The starting design was a 68-residue minibinder that laid two helices against a largely helical face of the flagellar protein FliJ from Hahella.

Target sequence: MAEKKKSQRLSLVLDLAERDEEDERKKMGEIRRRVEQAEGKLEQLVAYHRDYQDELRGTQNGVRSVRHIQTYHVFISRLGSAIEQQQQQLLLLKQQLSQQTDVWRAAYQKKNNMQDFIDRCKKEEAYYEDKKQQRNLDDAVGRRAYHNRH

Starting binder sequence: PSPEERRRMLEADVNRRGDELLAAHERFFRALEKSNRGEPGADEEVERELANADRALKLLLEAERKLA

Predicted complex (target, then binder):
Amino acid sequence: MAEKKKSQRLSLVLDLAERDEEDERKKMGEIRRRVEQAEGKLEQLVAYHRDYQDELRGTQNGVRSVRHIQTYHVFISRLGSAIEQQQQQLLLLKQQLSQQTDVWRAAYQKKNNMQDFIDRCKKEEAYYEDKKQQRNLDDAVGRRAYHNRH
Amino acid sequence: PSPEERRRMLEADVNRRGDELLAAHERFFRALEKSNRGEPGADEEVERELANADRALKLLLEAERKLA
């Protein structure tokens, strides 16, 4: 079997590093989408909470039913609790995104380091091939010179 | 209808709208719990039920305004 160059033998290892980097990047993208979605939901809840309180304040001047007043206060309290829960869940998602970003960064650096190493191997292989070609030319010139003396 | 009869009809309407609002709140919070668990389609349900709750509130406020 033909002997493979060092850079060619390492190509499989680079392929695996590239696949790992891509997998971690996709995971990071999924978590980022979840964060964006959770932020949007939180904004909607906060806006409704504020609007509802404003509407209730105006209604309290005309509303006389204790049952309806209790309904408003229960809803506002429950919505406030849901907002707090959503804020906590969003914090956890942001922590997961930060962690996955670090995992991706490590995979990216590993891939780049392997690529750099392979590139150096390719340069070294090209240098020796060029030096070998130059030596062959020098040998041919020297033989010609030696032959011409005689 | 008499002034007292009209007032009783308006009070009944306010009570009905109040009950409808309470039911709308329960549907909204149920949808929100589904969304927090990650159930498919729950985010769209939350938006729908939030709109329903908002409409129910506005109907109640309108009914109270007629009574006032």
């Amino acid at each position: 079997m033909a002997e493979k160059k060092k850079s060619q033998r390492l190509s499989l290892v680079l392929d695996l590093a590239e696949r790992d980097e891509e997998d971690e990047r996709k995971k990071m993208g999924e978590i980022r989408r979840r964060v964006e979605q959770a932020e949007g939901k939180l904004e909607q809840l906060v806006a409704y909470h504020r609007d509802y309180q404003d509407e209730l304040r105006g209604t309290q001047n005309g509303v006389r039913s204790v049952r309806h007043i209790q309904t408003y206060h229960v809803f506002i309290s429950r919505l406030g609790s849901a907002i707090e829960q959503q804020q906590q869940q969003l914090l956890l998602l942001k922590q997961q995104l930060s962690q996955q970003t670090d995992v991706w960064r490590a995979a990216y650096q590993k891939k780049n380091n392997m690529q750099d190493f392979i590139d150096r191997c390719k340069k070294e292989e090209a240098y020796y091939e060029d030096k070998k070609q130059q030596r062959n030319l020098d040998d041919a010139v020297g033989r010609r010179a030696y032959h011409n003396r005689h | 209808p008499s002034p007292e009869e009209r007032r009783r009809m308006l009070e009944a309407d306010v009570n009905r709208r109040g009950d409808e609002l309470l039911a709308a709140h329960e549907r909204f919070f149920r949808a929100l719990e589904k969304s927090n668990r990650g159930e498919p389609g729950a985010d769209e349900e939350v938006e729908r039920e939030l709109a329903n709750a908002d409409r129910a509130l506005k109907l109640l406020l309108e009914a109270e305004r007629k009574l006032a």

On the binder's first helix, H25 hydrogen-bonded to the target's Y52, while F28 and F29 rested against the target's F75 and L79. The binder's D19 and E26 formed salt bridges with the target's R67 and R78, respectively. The second helix, from L50 to E64, ran past the target's Y48, E55 and Y72 to the loop around its V63.

Every structure and every effect on binding described here was computed by a predictive model, and none was measured. Each mutant changed one binder residue in the baseline, meaning the best design up to that point, and was compared with it.

## Mutant 1: F29->S

F29->S made the modelled interaction weaker. In the starting design, this first-helix phenylalanine lay against the target's F75, R78 and L79. With serine there, the binder could not be placed reliably, so there were no new contacts to inspect. A small polar side chain would be expected to cover that patch poorly, and the starting design may have depended on the coverage. The baseline kept F29.

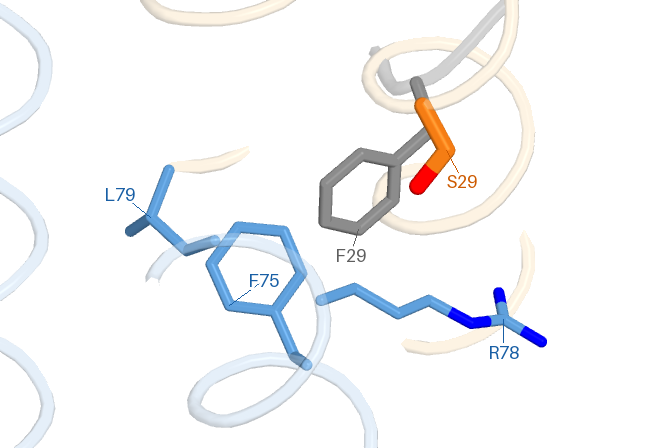
F29->S, with the old side chain in gray, the new one in orange and the target's F75, R78 and L79 in blue. Dashes in these pictures mark polar contacts in a single prediction; some don't hold up in repeat predictions, and the text doesn't count them.

## Mutant 2: F29->Y

F29->Y also came out behind in the prediction. Tyrosine retained the ring that had met the target's F75, R78 and L79, adding only a hydroxyl, yet the binder's position became uncertain. The hydroxyl may have been hard to accommodate on a mostly nonpolar surface, though there was no dependable structure to confirm it. The starting design remained the baseline.

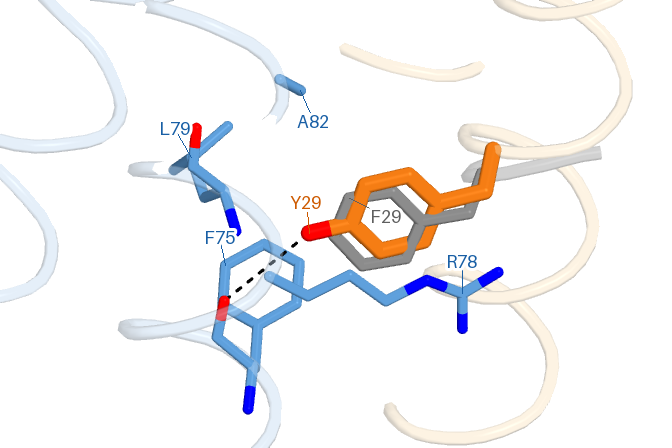
F29->Y beside the target's F75, R78, L79 and A82.

## Mutant 3: E47->R

With E47->R, on the second helix, the modelled interaction got stronger. Glutamate had only grazed the target's Q44, and arginine did the same, so the contacts did not explain the gain. One possibility is a longer-range electrostatic effect, since this helix faced a stretch of the target carrying the acidic D51 and E55. R47 was carried forward into the baseline.

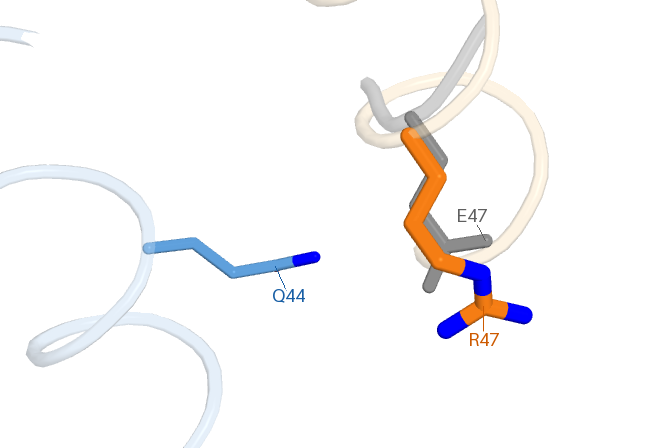
E47->R and the target's Q44.

## Mutant 4: R47->L

R47->L left the prediction about where it was. Leucine settled against the target's Q44, which arginine had merely brushed. Nearby, the target's K41 changed partners, leaving the binder's L32 and N36 for its D43 and V46. Because a neutral residue did as well as a positive one, the earlier gain plausibly owed more to removing glutamate than to adding arginine. The baseline retained R47.

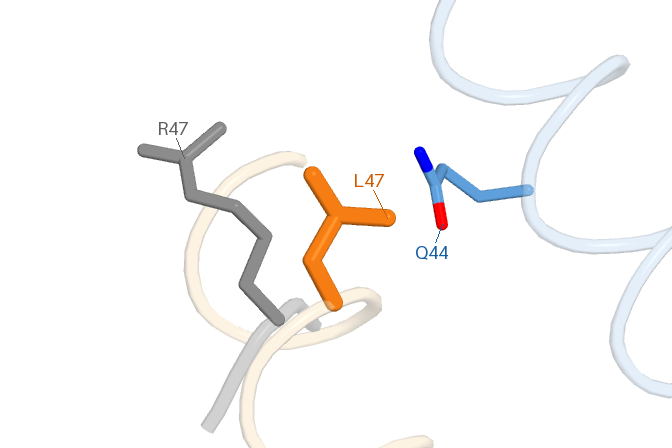
R47->L next to the target's Q44.

## Mutant 5: E64->S

E64->S weakened the modelled interaction. Near the end of the second helix, glutamate had hydrogen-bonded to the target's H68 and Y72. Serine found no lasting partner, and the binder's L60 also lost touch with the target's H68. Although serine can form hydrogen bonds, it was probably too short to reach the groups that the carboxylate had engaged. E64 stayed.

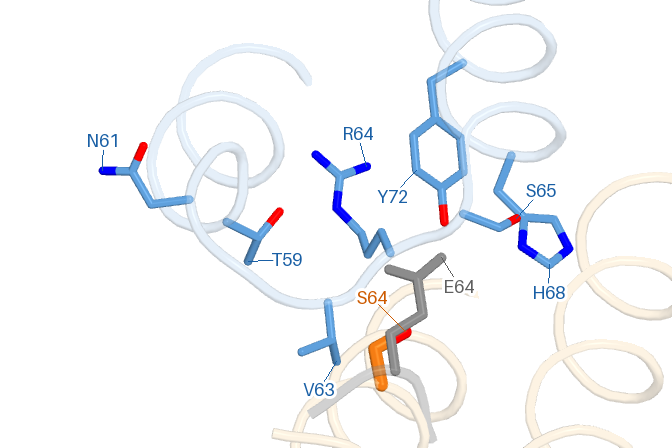
E64->S among target residues including V63, R64, H68 and Y72.

## Mutant 6: H25->L

H25->L fell far behind the baseline in the prediction and was dropped. Histidine had sat on the first helix against the target's Y52 and F75, whereas the leucine mutant had no trustworthy placement on the target. Leucine can look like a natural match for aromatic neighbours, but it lacks histidine's flat ring and polar nitrogens. The result suggested that hydrophobicity alone was not enough here.

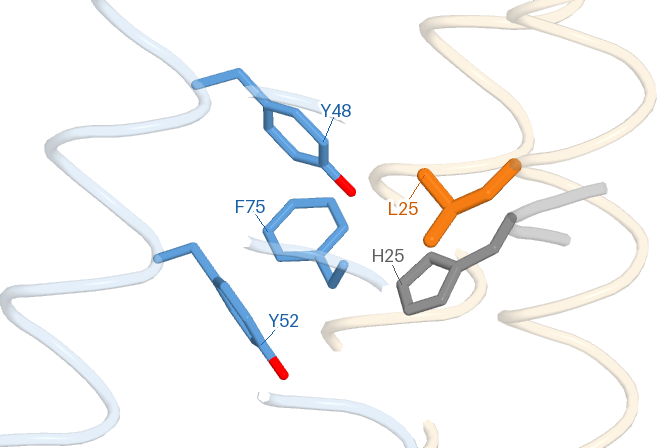
H25->L with the target's Y48, Y52 and F75.

## Mutant 7: L50->F

L50->F came out ahead in the prediction. From the second helix, leucine had touched only the target's Y48, while phenylalanine reached its Y52 and F75 as well. The first helix adjusted too: the binder's F28 traded the target's L45 for Y48, and the binder's L21 and H25 replaced L22 against the target's T71. The larger ring probably filled the space among the target's aromatic side chains more completely. The baseline now carried E47->R + L50->F.

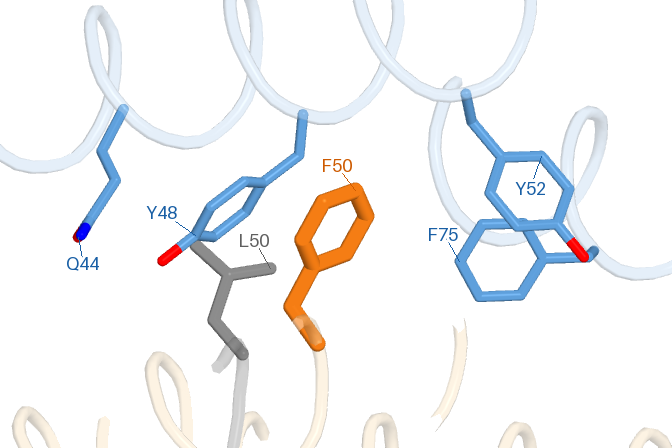
L50->F amid the target's Q44, Y48, Y52 and F75.

## Mutant 8: F29->S

Made on the baseline containing R47 and F50, F29->S left the modelled interaction much weaker. Serine hydrogen-bonded to the target's R78, but the ring's packing against the target's F75, R78 and L79 was gone. Farther along, the binder's H25 stopped packing against the target's Y52. A hydrogen bond to a flexible arginine was apparently poor compensation for the lost nonpolar surface in this design, and F29 was retained.

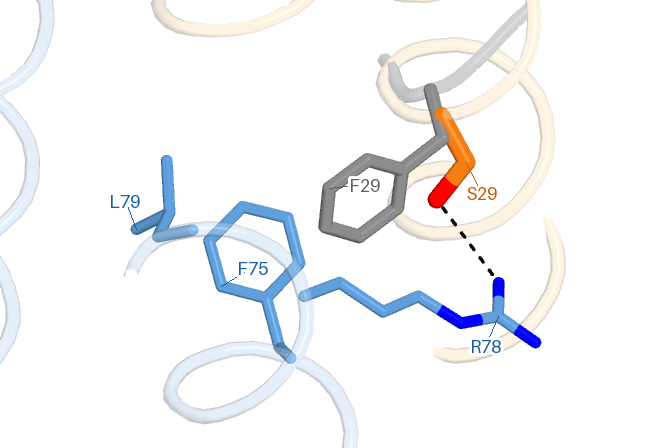
F29->S shown with the target's F75, R78 and L79.

## Mutant 9: G18->Y

G18->Y made no appreciable difference to the prediction. Glycine, on the first helix, had scarcely met the target's R67. Tyrosine lay against the target's R67, H68 and T71 and hydrogen-bonded to R67 and T71. However, the binder's H25 lost its packing with the target's Y52 and T71, and the binder's L60 parted from the target's H68. The new contacts may simply have displaced others of similar value. The baseline was unchanged.

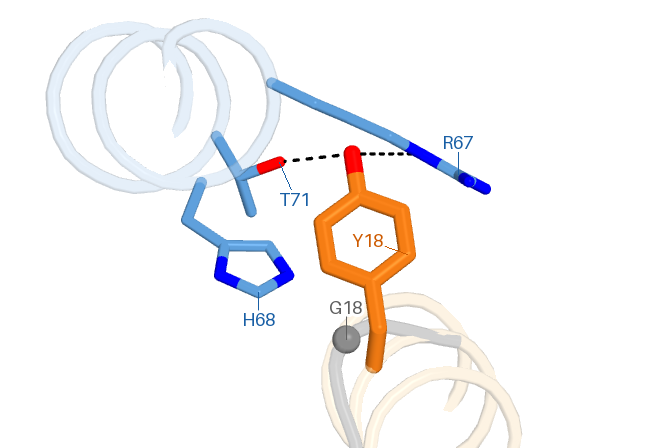
G18->Y alongside the target's R67, H68 and T71.

## Mutant 10: H25->W

The modelled interaction got far weaker with H25->W. Tryptophan preserved histidine's hydrogen bond to the target's Y52 and its packing against Y52, T71 and F75, and it even reached the target's Y72. Those contacts alone did not explain the drop. Elsewhere, the binder's F50 came away from the target's F75, and its K58 from the target's E55, hinting that the bulky indole disturbed the second helix's fit. Histidine stayed in the baseline.

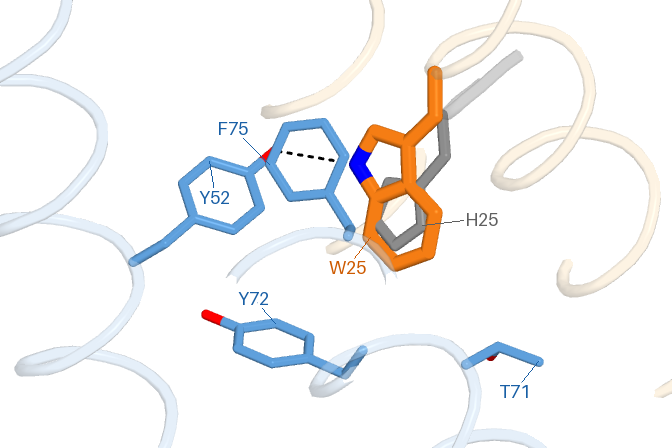
H25->W with the target's Y52, T71, Y72 and F75.

## Mutant 11: F28->Y

F28->Y put the design far behind in the prediction. On the first helix, phenylalanine had nestled among the target's Y48, F75 and L79, but tyrosine held on to Y48 alone. The binder's F50 also lost the target's F75. Burying a hydroxyl without a hydrogen-bond partner is costly, which may be why the ring no longer sat against the nonpolar part of this site. The mutation was discarded.

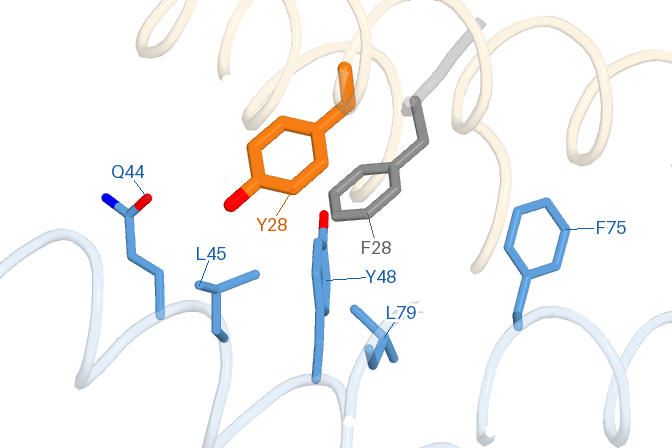
F28->Y near target residues including Y48, F75 and L79.

## Mutant 12: H25->V

H25->V greatly weakened the modelled interaction. Histidine had supplied a hydrogen bond to the target's Y52 and packing against Y52, T71 and F75; with valine, no convincing arrangement of the complex emerged. Leucine, tryptophan and valine had now all fared badly, suggesting that this position needed both a compact ring and a polar group. The baseline again kept H25.

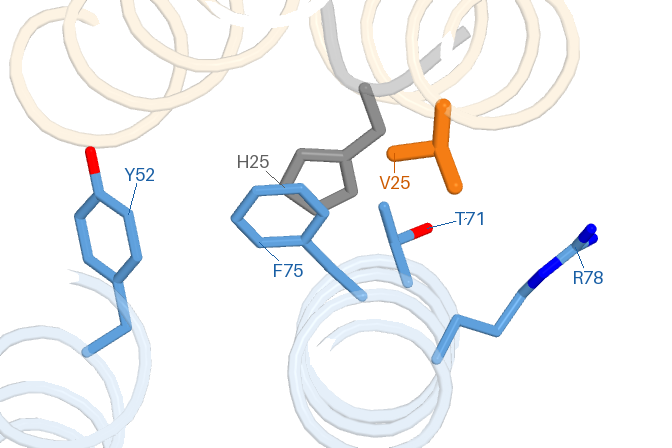
H25->V beside the target's Y52, T71, F75 and R78.

## Mutant 13: D54->M

D54->M strengthened the modelled interaction. Aspartate had held a negative charge on the second helix close to the target's negatively charged E55. Methionine instead lay against both E55 and Y52 of the target. The binder's F50 exchanged the target's Y52 for D51, while the binder's L61 and E64 gained packing with the target's E55 and V63, respectively. Relief of charge repulsion was a likely cause, perhaps helped by the added packing. The baseline became E47->R + L50->F + D54->M.

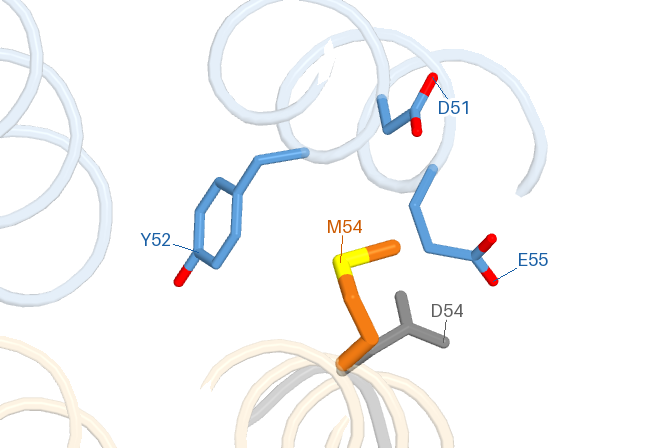
D54->M with the target's D51, Y52 and E55.

## Mutant 14: M54->V

M54->V came out roughly level in the prediction. Valine still touched the target's E55 but fell short of its Y52, which the binder's F50 picked up again. Since two differently shaped nonpolar residues performed alike, removing aspartate's charge probably mattered more than methionine's particular reach. M54 remained in the baseline.

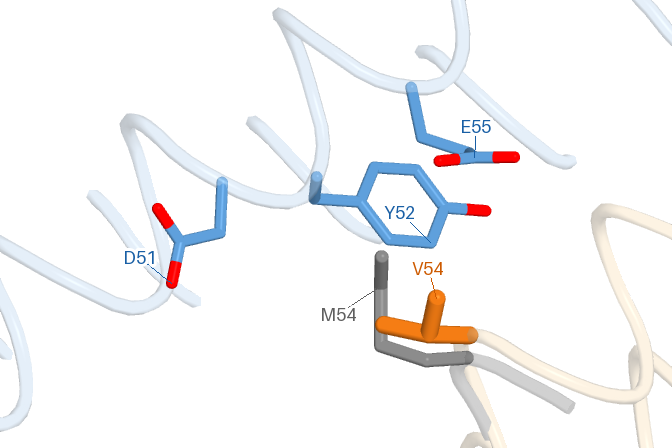
M54->V facing the target's D51, Y52 and E55.

## Mutant 15: F29->S

On the baseline that now included M54, F29->S left the modelled interaction about as strong as before. Serine gave up the ring's packing against the target's F75, R78 and L79 for a glancing contact with R78, and the binder's F50 lost the target's F75. These contacts offered no reason for the tolerance.

The baseline differed from that of mutant 8 only by D54->M, so a better-seated second helix may have made the binder less reliant on F29. Serine brought no advantage, however, and was not carried forward.

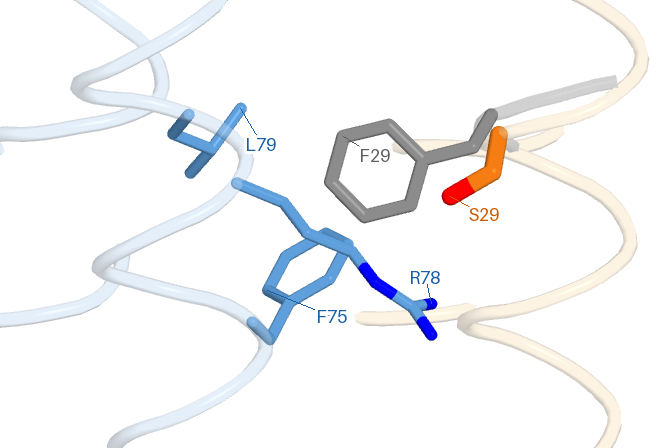
F29->S in relation to the target's F75, R78 and L79.

## Mutant 16: F50->R

F50->R came out behind in the prediction. Phenylalanine had rested against the target's Y48, D51 and F75. Arginine kept the Y48 contact and formed a salt bridge with D51, but no longer touched F75. Exposed salt bridges compete with water, and this one seemed to be worth less than a ring among the target's aromatic residues. The baseline held on to F50.

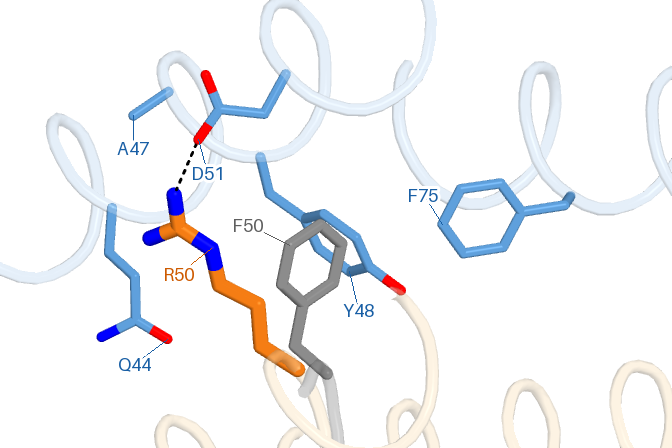
F50->R among target residues including Y48, D51 and F75.

## Mutant 17: D19->Y

With D19->Y, the prediction was essentially unchanged. The first-helix aspartate had formed a salt bridge with the target's R67, whereas tyrosine made no persistent contact. At the target's loop, the binder's E64 gave up packing against V63 and R64 and engaged S65. Either the salt bridge contributed little or the rearrangement offset its loss. D19 was kept.

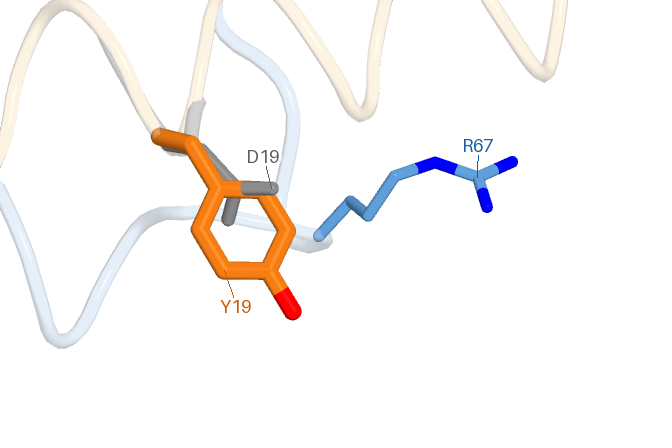
D19->Y and the target's R67.

## The final design

The best design overall was mutant 13, carrying E47->R + L50->F + D54->M. It came out far ahead of the starting design in the prediction, with a confidently modelled interface. All three mutations lay on the second helix.

Final binder sequence: PSPEERRRMLEADVNRRGDELLAAHERFFRALEKSNRGEPGADEEVRREFANAMRALKLLLEAERKLA

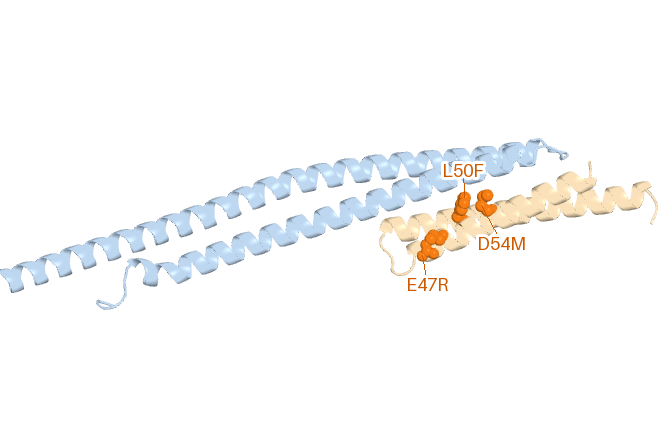
The whole final complex, with the target in pale blue, the binder in pale orange and the side chains that differ from the start as orange spheres.

## What this target wants from a binder

The predictions favored closely fitted rings against the target's Y48, Y52, F75 and L79. On the binder, that meant histidine at 25, able to hydrogen-bond to the target's Y52, and phenylalanine at 28 and 50. Phenylalanine was also the safest choice at 29, although serine was tolerated once M54 was present. Toward the target's loop, glutamate at binder position 64 was preferred to serine, probably for its reach to the target's H68 and Y72.

Along the target's Q44 to E55 stretch, the predictions favored a binder with less negative charge: arginine or leucine at 47, and methionine or valine at 54. Binder positions 18 and 19 each accepted tyrosine without benefit.

The binder changes to avoid, by these predictions, were aliphatic or oversized residues at 25, an added ring hydroxyl at 28 or 29, and trading the aromatic packing at 50 for a salt bridge.